# Designing a minibinder for a phBC6A51-type homeodomain protein

The target is a homeodomain phBC6A51-type domain-containing protein from Eubacteriales.

Target sequence: MLTANQRKALAALLASKSRVDAARVCGLSTKTLQGYEKLPEFAEALEKGRREALADAAHRIAAGYSETVDTLQDIMQNPATPDASRVAAARVLLEYGIKYAEMTDINRRLDKLEELL

Starting binder: SSDAFMREMMEVFFAMQRRRMRPLIKEIEEEAGDDPELQELLAMMKEFYEALKRRAPPEEIMRLLDRVIDKVREIQ

In silico complex, binder last:
Amino acid sequence: MLTANQRKALAALLASKSRVDAARVCGLSTKTLQGYEKLPEFAEALEKGRREALADAAHRIAAGYSETVDTLQDIMQNPATPDASRVAAARVLLEYGIKYAEMTDINRRLDKLEELL
Amino acid sequence: SSDAFMREMMEVFFAMQRRRMRPLIKEIEEEAGDDPELQELLAMMKEFYEALKRRAPPEEIMRLLDRVIDKVREIQ
């Protein structure tokens, strides 16, 4: 469905922070990329790729968060852990707990808004 | 490091909230027309969206979101 140049452009746009960088990576002009972004099939593929990249990032974060909490708890609970390391792990765990509570509160409110609308 | 991990976690979180808000804002934009209540709601939603973009403090984020929720309940 997409041409070879369009597939190359799509990969570059998904891997890059800007259209200028993507153009440099894939060897096409920014004007060509702008034209592709207006095509319905290309625009849909680009949006799908961005959704998948964000979902993948969220999945990696969730996995890393759980492992990090487990590691910090192991450090704090191990009697062989030096006091300084124990305090540092406790501080990080508290910071994570505070951030998690804030994110949970915001998520719950946004869930409510979505439900009302 | 933990700082880098936390920074990435927050970036993903804010991106997810902005993505959730986009279709809601679009729906209100399409429905509002000249309705002053929906126009006020739309303005509040856009203000909240901008706060997500600039990584506003969590207190401001929650306050702005509560204002949007309260406005929706008032309209309904």

All structures and outcomes here are computed predictions, with no binding measurements behind them.

## Q17N and P58Y

The first mutant combines Q17N and P58Y in the binder and ranks about level with the starting design. In helix 1, the shorter N17 keeps the hydrogen bond to target N107 and the contact with target L110. In helix 3, Y58 still meets target E102, while reaching target I106 and hydrogen-bonding to target D105. Losses elsewhere, including binder R20's hydrogen bond to target N107, may offset these gains. Neither substitution is kept.

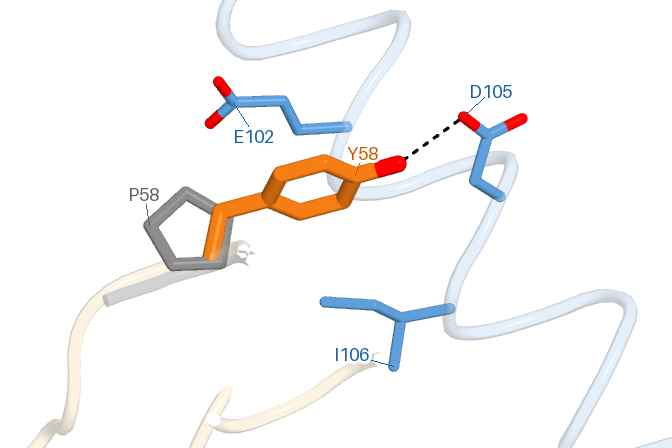
P58Y, with the old side chain in gray, the new one in orange and target E102, D105 and I106 in blue. Here and below, any dashes link polar atoms that lie close in one sampled model; the text counts only contacts that most of the models share.

## M9F and I69W

With M9F and I69W, the binder scores far below the starting design. Binder M9 originally lies against target I61, Y65 and M103, and binder I69 against target R109 and L113. The mutant cannot be placed reliably, so its contacts are unknown. One or both aromatic rings may be too bulky for these sites. The starting design stays.

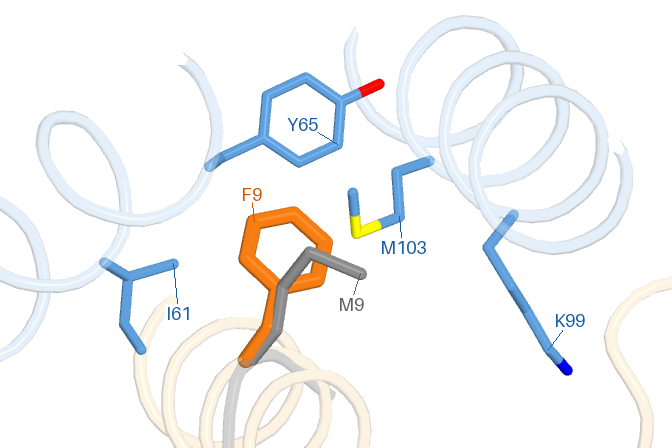
M9F, with the mutant laid onto the earlier design's pose, beside target I61, Y65, K99 and M103.

## M6E and M21Q

The modelled interaction gets much weaker with M6E and M21Q. Binder M6 spans target E95, Y96 and K99, whereas E6 retains only K99, adding a salt bridge to it. Binder Q21 only grazes target L110 and L113, which methionine covered. The new charge pair apparently cannot repay the lost nonpolar packing, and both substitutions are dropped.

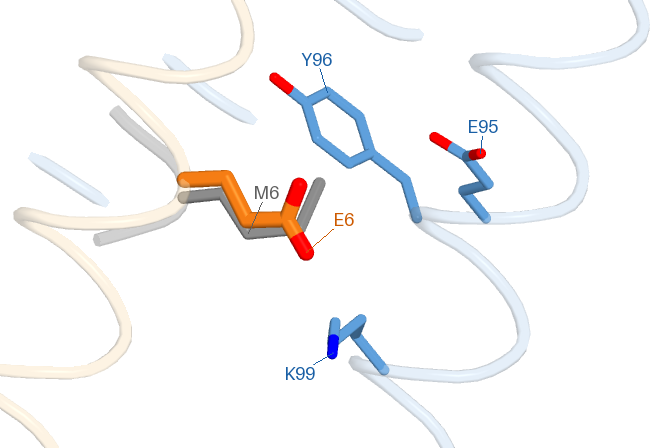
M6E beside target E95, Y96 and K99.

## S2H and M62I

The mutant carrying S2H and M62I ranks higher than the starting design. Binder S2 hardly reaches the target, but H2 rests on target V92 and makes a backbone hydrogen bond with target Y96. Binder I62 keeps methionine's contacts with target I106 and R109 using a less flexible side chain. Binder M9 also gains target Y96, and binder M10 gains target K99. Either substitution could be responsible, and both enter the best design so far.

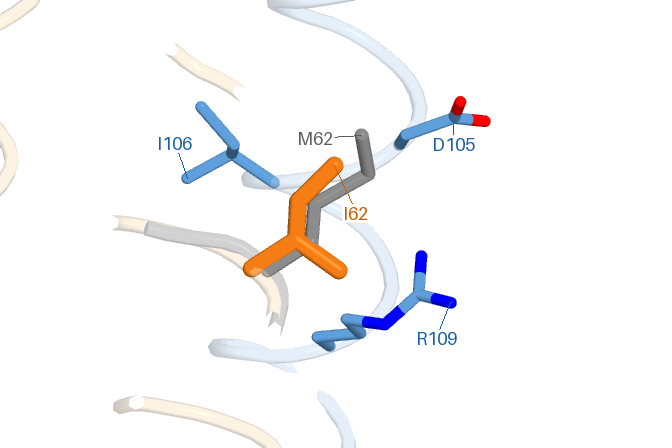
M62I with target D105, I106 and R109.

## H2F and R20K

Together, H2F and R20K are predicted to destabilize the complex greatly relative to the best design so far. Binder F2 reaches further, adding target T68 and L72, but loses the backbone hydrogen bond. Binder K20 preserves the salt bridges to target D111 and E114 but not the hydrogen bond to target N107. Binder E8 and M9 lose packing too, suggesting that helix 1 sits less well. The pair is set aside.

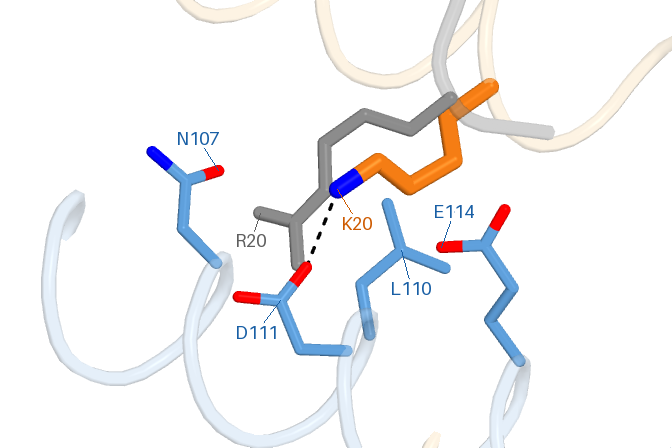
R20K among target N107, L110, D111 and E114.

## F48Y and R73M

F48Y with R73M leaves the ranking essentially unchanged. Binder position 48, in helix 2, makes little contact with either ring. M73 removes a positive charge near target K112, which should ease repulsion, but only brushes the target. Meanwhile, binder Q17 and M21 lose their packing against target L110, perhaps cancelling any benefit. Neither substitution carries forward.

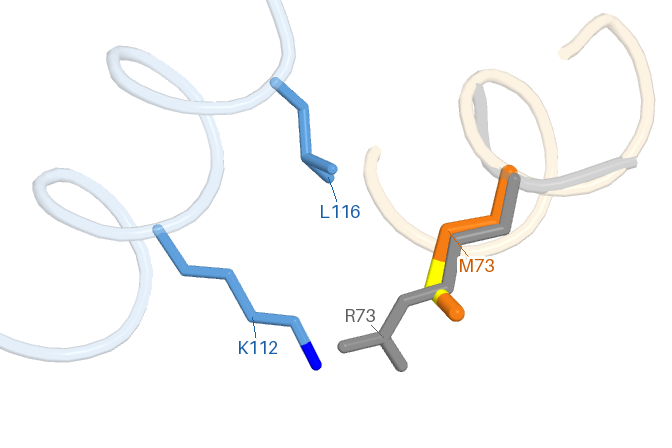
R73M near target K112 and L116.

## R19Q and R55E

Introducing R19Q and R55E makes the modelled interaction stronger. Binder R19 forms a salt bridge with target E47 but also sits close to the positive target R51. Neutral Q19 gives up both the attraction and the repulsion, settling against target R51 and L54, while binder M16 gains target A58.

Relief of repulsion is a plausible explanation. Binder loop residue 55 has no consistent target contact before or after, though its charge reversal could still contribute. Both substitutions join H2 and I62 in the best design so far.

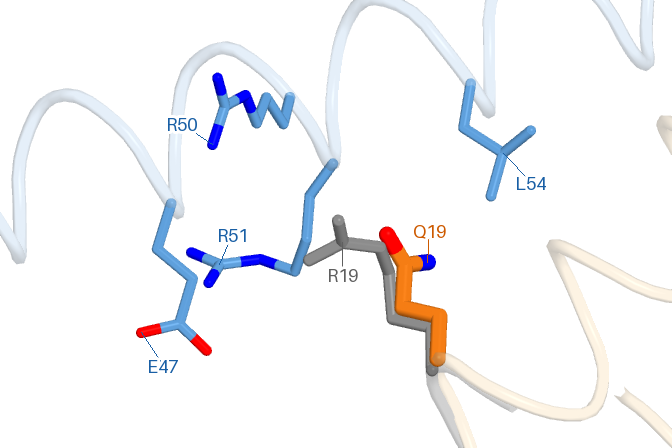
R19Q with target E47, R50, R51 and L54.

## H2V and E8W

The H2V and E8W mutant ranks far lower than the best design so far. Binder V2 touches target V92 and Y96 without histidine's backbone hydrogen bond, and W8 meets target I61 just as glutamate did. Binder M6 and M10 both lose target K99. The added hydrophobic surface seems to buy little while disturbing nearby packing, so the binder keeps H2 and E8.

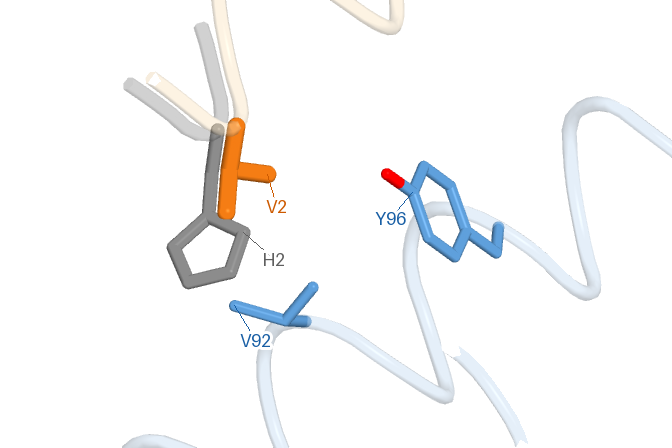
H2V beside target V92 and Y96.

## L24A and L65R

Next come L24A and L65R, which score far below the best design so far. Binder L24 normally contacts target L113 and L117, and binder L65 contacts target R109 and L110. No dependable arrangement emerges for this mutant. Alanine may leave a gap, and arginine would bring a positive charge beside target R109, but both explanations are inferences. The leucines stay.

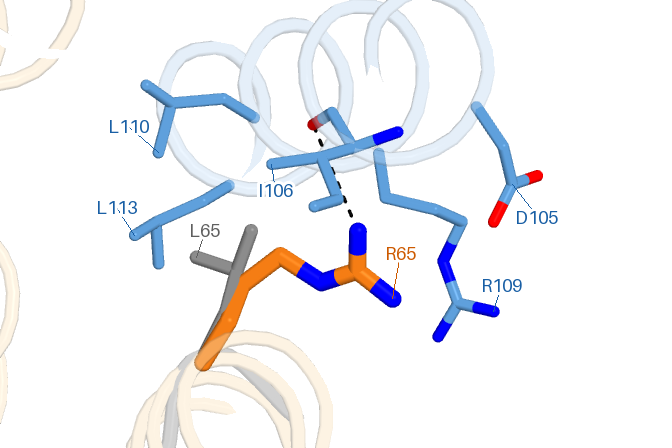
L65R with target D105, I106, R109, L110 and L113.

## A15I and R20Y

Pairing A15I with R20Y makes the modelled interaction much weaker. Binder I15 touches target L54, as alanine did. Y20 hydrogen-bonds to target E114 and the backbone of target L110, but loses arginine's salt bridges to target D111 and E114 and its hydrogen bond to target N107. A neutral ring probably suits this acidic patch poorly, although I15 may share the blame. Both are discarded.

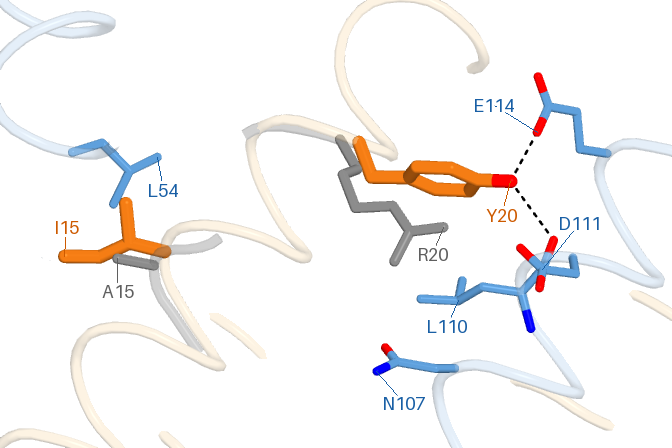
R20Y and A15I with target L54, N107, L110, D111 and E114.

## F5H and M16S

A binder with F5H and M16S ranks far lower than the best design so far. Binder F5 nestles among target I61, G64, Y65 and Y96. Histidine remains there and adds hydrogen bonds, while binder S16 loses nearly all of methionine's contact with target L54 and A58. Burying a polar ring, losing methionine's packing, or both may outweigh the new bonds. Neither change is retained.

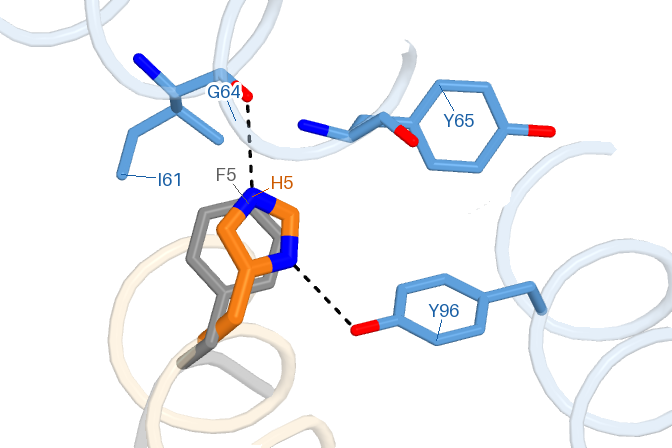
F5H among target I61, G64, Y65 and Y96.

## F5S and R73Y

The combination of F5S and R73Y is predicted to destabilize the complex. Binder S5 leaves the phenylalanine site almost empty, with just a glancing contact to target Y96. Binder Y73 replaces a like-charge encounter with a hydrogen bond to target K112 and leans on target L116. Those gains might soften the loss at position 5, but the pair is not kept.

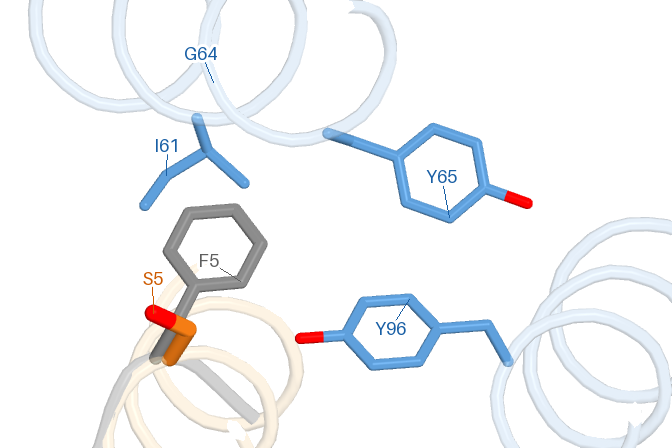
F5S with target I61, G64, Y65 and Y96.

## M6A and L65A

With M6A and L65A, the mutant scores about the same as the best design so far. Binder A6 still reaches target Y96 and K99, and A65 still meets target R109. Binder M9, L24 and I69 pick up contacts that may compensate for the trimming. Neither position seems to need a large side chain, so charge or the accompanying substitutions may explain the earlier M6E and L65R results. The alanines are not adopted.

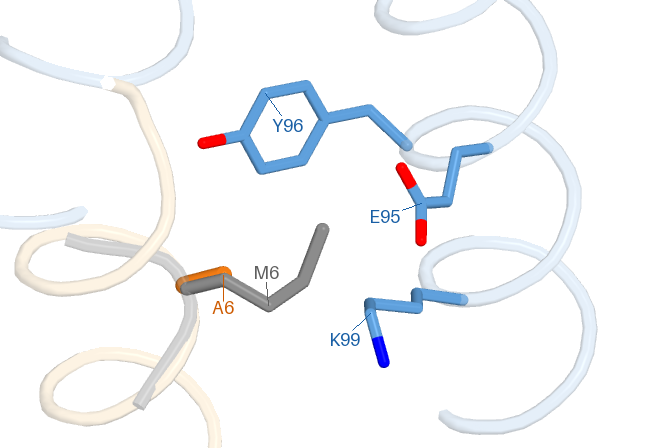
M6A beside target E95, Y96 and K99.

## F5V and F13H

F5V and F13H together rank far lower than the best design so far. Binder V5 only skims target T68 and Y96, and H13 holds target M103 but loses target I106. Binder R20 also loses its hydrogen bond to target N107. Reduced hydrophobic coverage at both sites is a likely cause, and the phenylalanines remain.

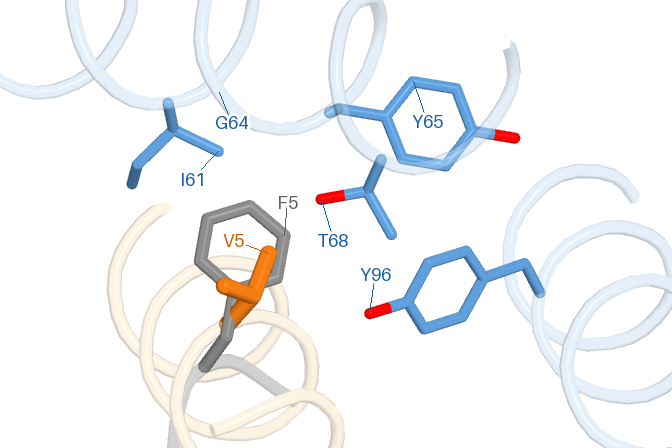
F5V with target I61, G64, Y65, T68 and Y96.

## M21L and L65Y

The modelled interaction holds roughly steady with M21L and L65Y. Binder L21 loses target L110 and scarcely reaches target L113. Y65 also leaves target L110, but stays against target R109 and hydrogen-bonds to its backbone. Elsewhere, binder R20 and L24 gain packing with target E114, while binder Q17 loses its hydrogen bond. The trades appear to balance, and the best design so far stands.

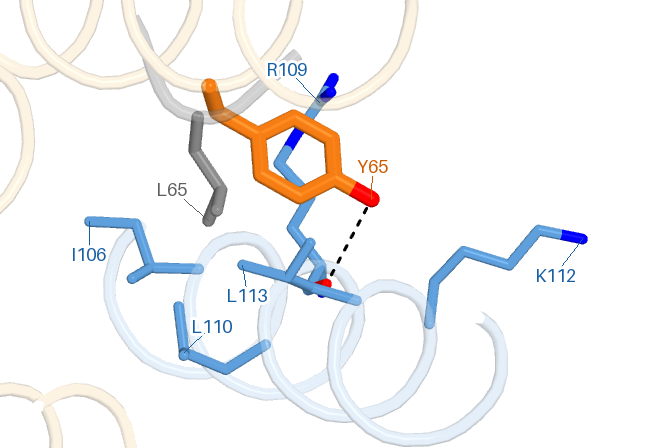
L65Y with target I106, R109, L110, K112 and L113.

## V12G and I61V

The binder substitutions V12G and I61V score far below the best design so far. Binder V12 fits against target A57, A58 and I61, while glycine makes no lasting contact. Binder A15 and M16 also lose target L54. Binder V61 retains target I106, so glycine, which removes packing and tends to loosen helices, is the likelier cause, though it is not tested alone. Both are rejected.

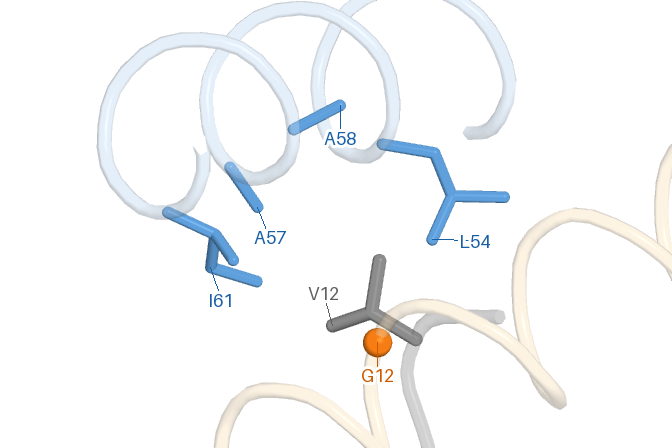
V12G beside target L54, A57, A58 and I61.

## The final design: S2H, R19Q, R55E and M62I

The best design overall carries S2H, R19Q, R55E and M62I. It ranks far higher than the starting design, and its interface is predicted with confidence.

Final binder: SHDAFMREMMEVFFAMQRQRMRPLIKEIEEEAGDDPELQELLAMMKEFYEALKREAPPEEIIRLLDRVIDKVREIQ

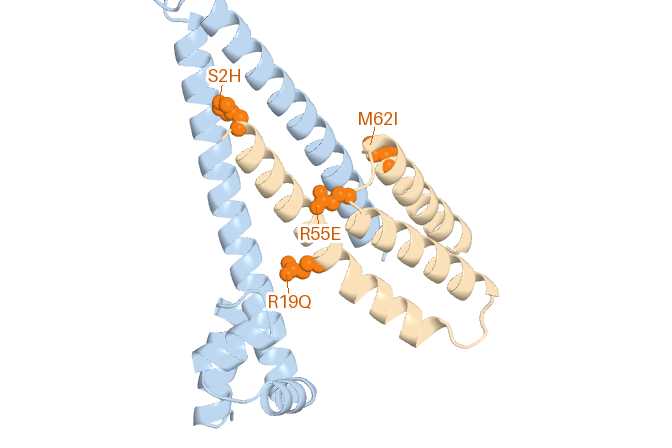
The final complex, with the target in pale blue, the binder in pale orange and the side chains changed by S2H, R19Q, R55E and M62I as orange spheres.

## What this target wants from a binder

The predictions favor a long, mostly hydrophobic face on binder helices 1 and 3, although paired substitutions make each position's preference an inference. On helix 1, they favor phenylalanine at 5 and flexible methionine at 9 against target I61, Y65 and Y96. Nonpolar V12, F13 and M16 continue that face, and L24 meets target L113 and L117. On helix 3, aliphatic I62, I69 and V72 follow the target from I106 to L117.

The favored polar residues are specific: histidine at binder position 2 beside target V92 and Y96, neutral glutamine at 19 beside target R51, and arginine at 20 to engage target N107, D111 and E114 together. Binder positions 6 and 65 tolerate alanine, and 17, 21, 48, 58 and 73 also accept some change.

The predictions argue against shrinking or adding polarity to the hydrophobic residues at binder positions 5, 12, 13 and 16, putting large rings at 9 and 69 together, introducing charge at 6 or 65, and replacing R20. In these models, extra hydrogen bonds do not reliably make up for lost packing.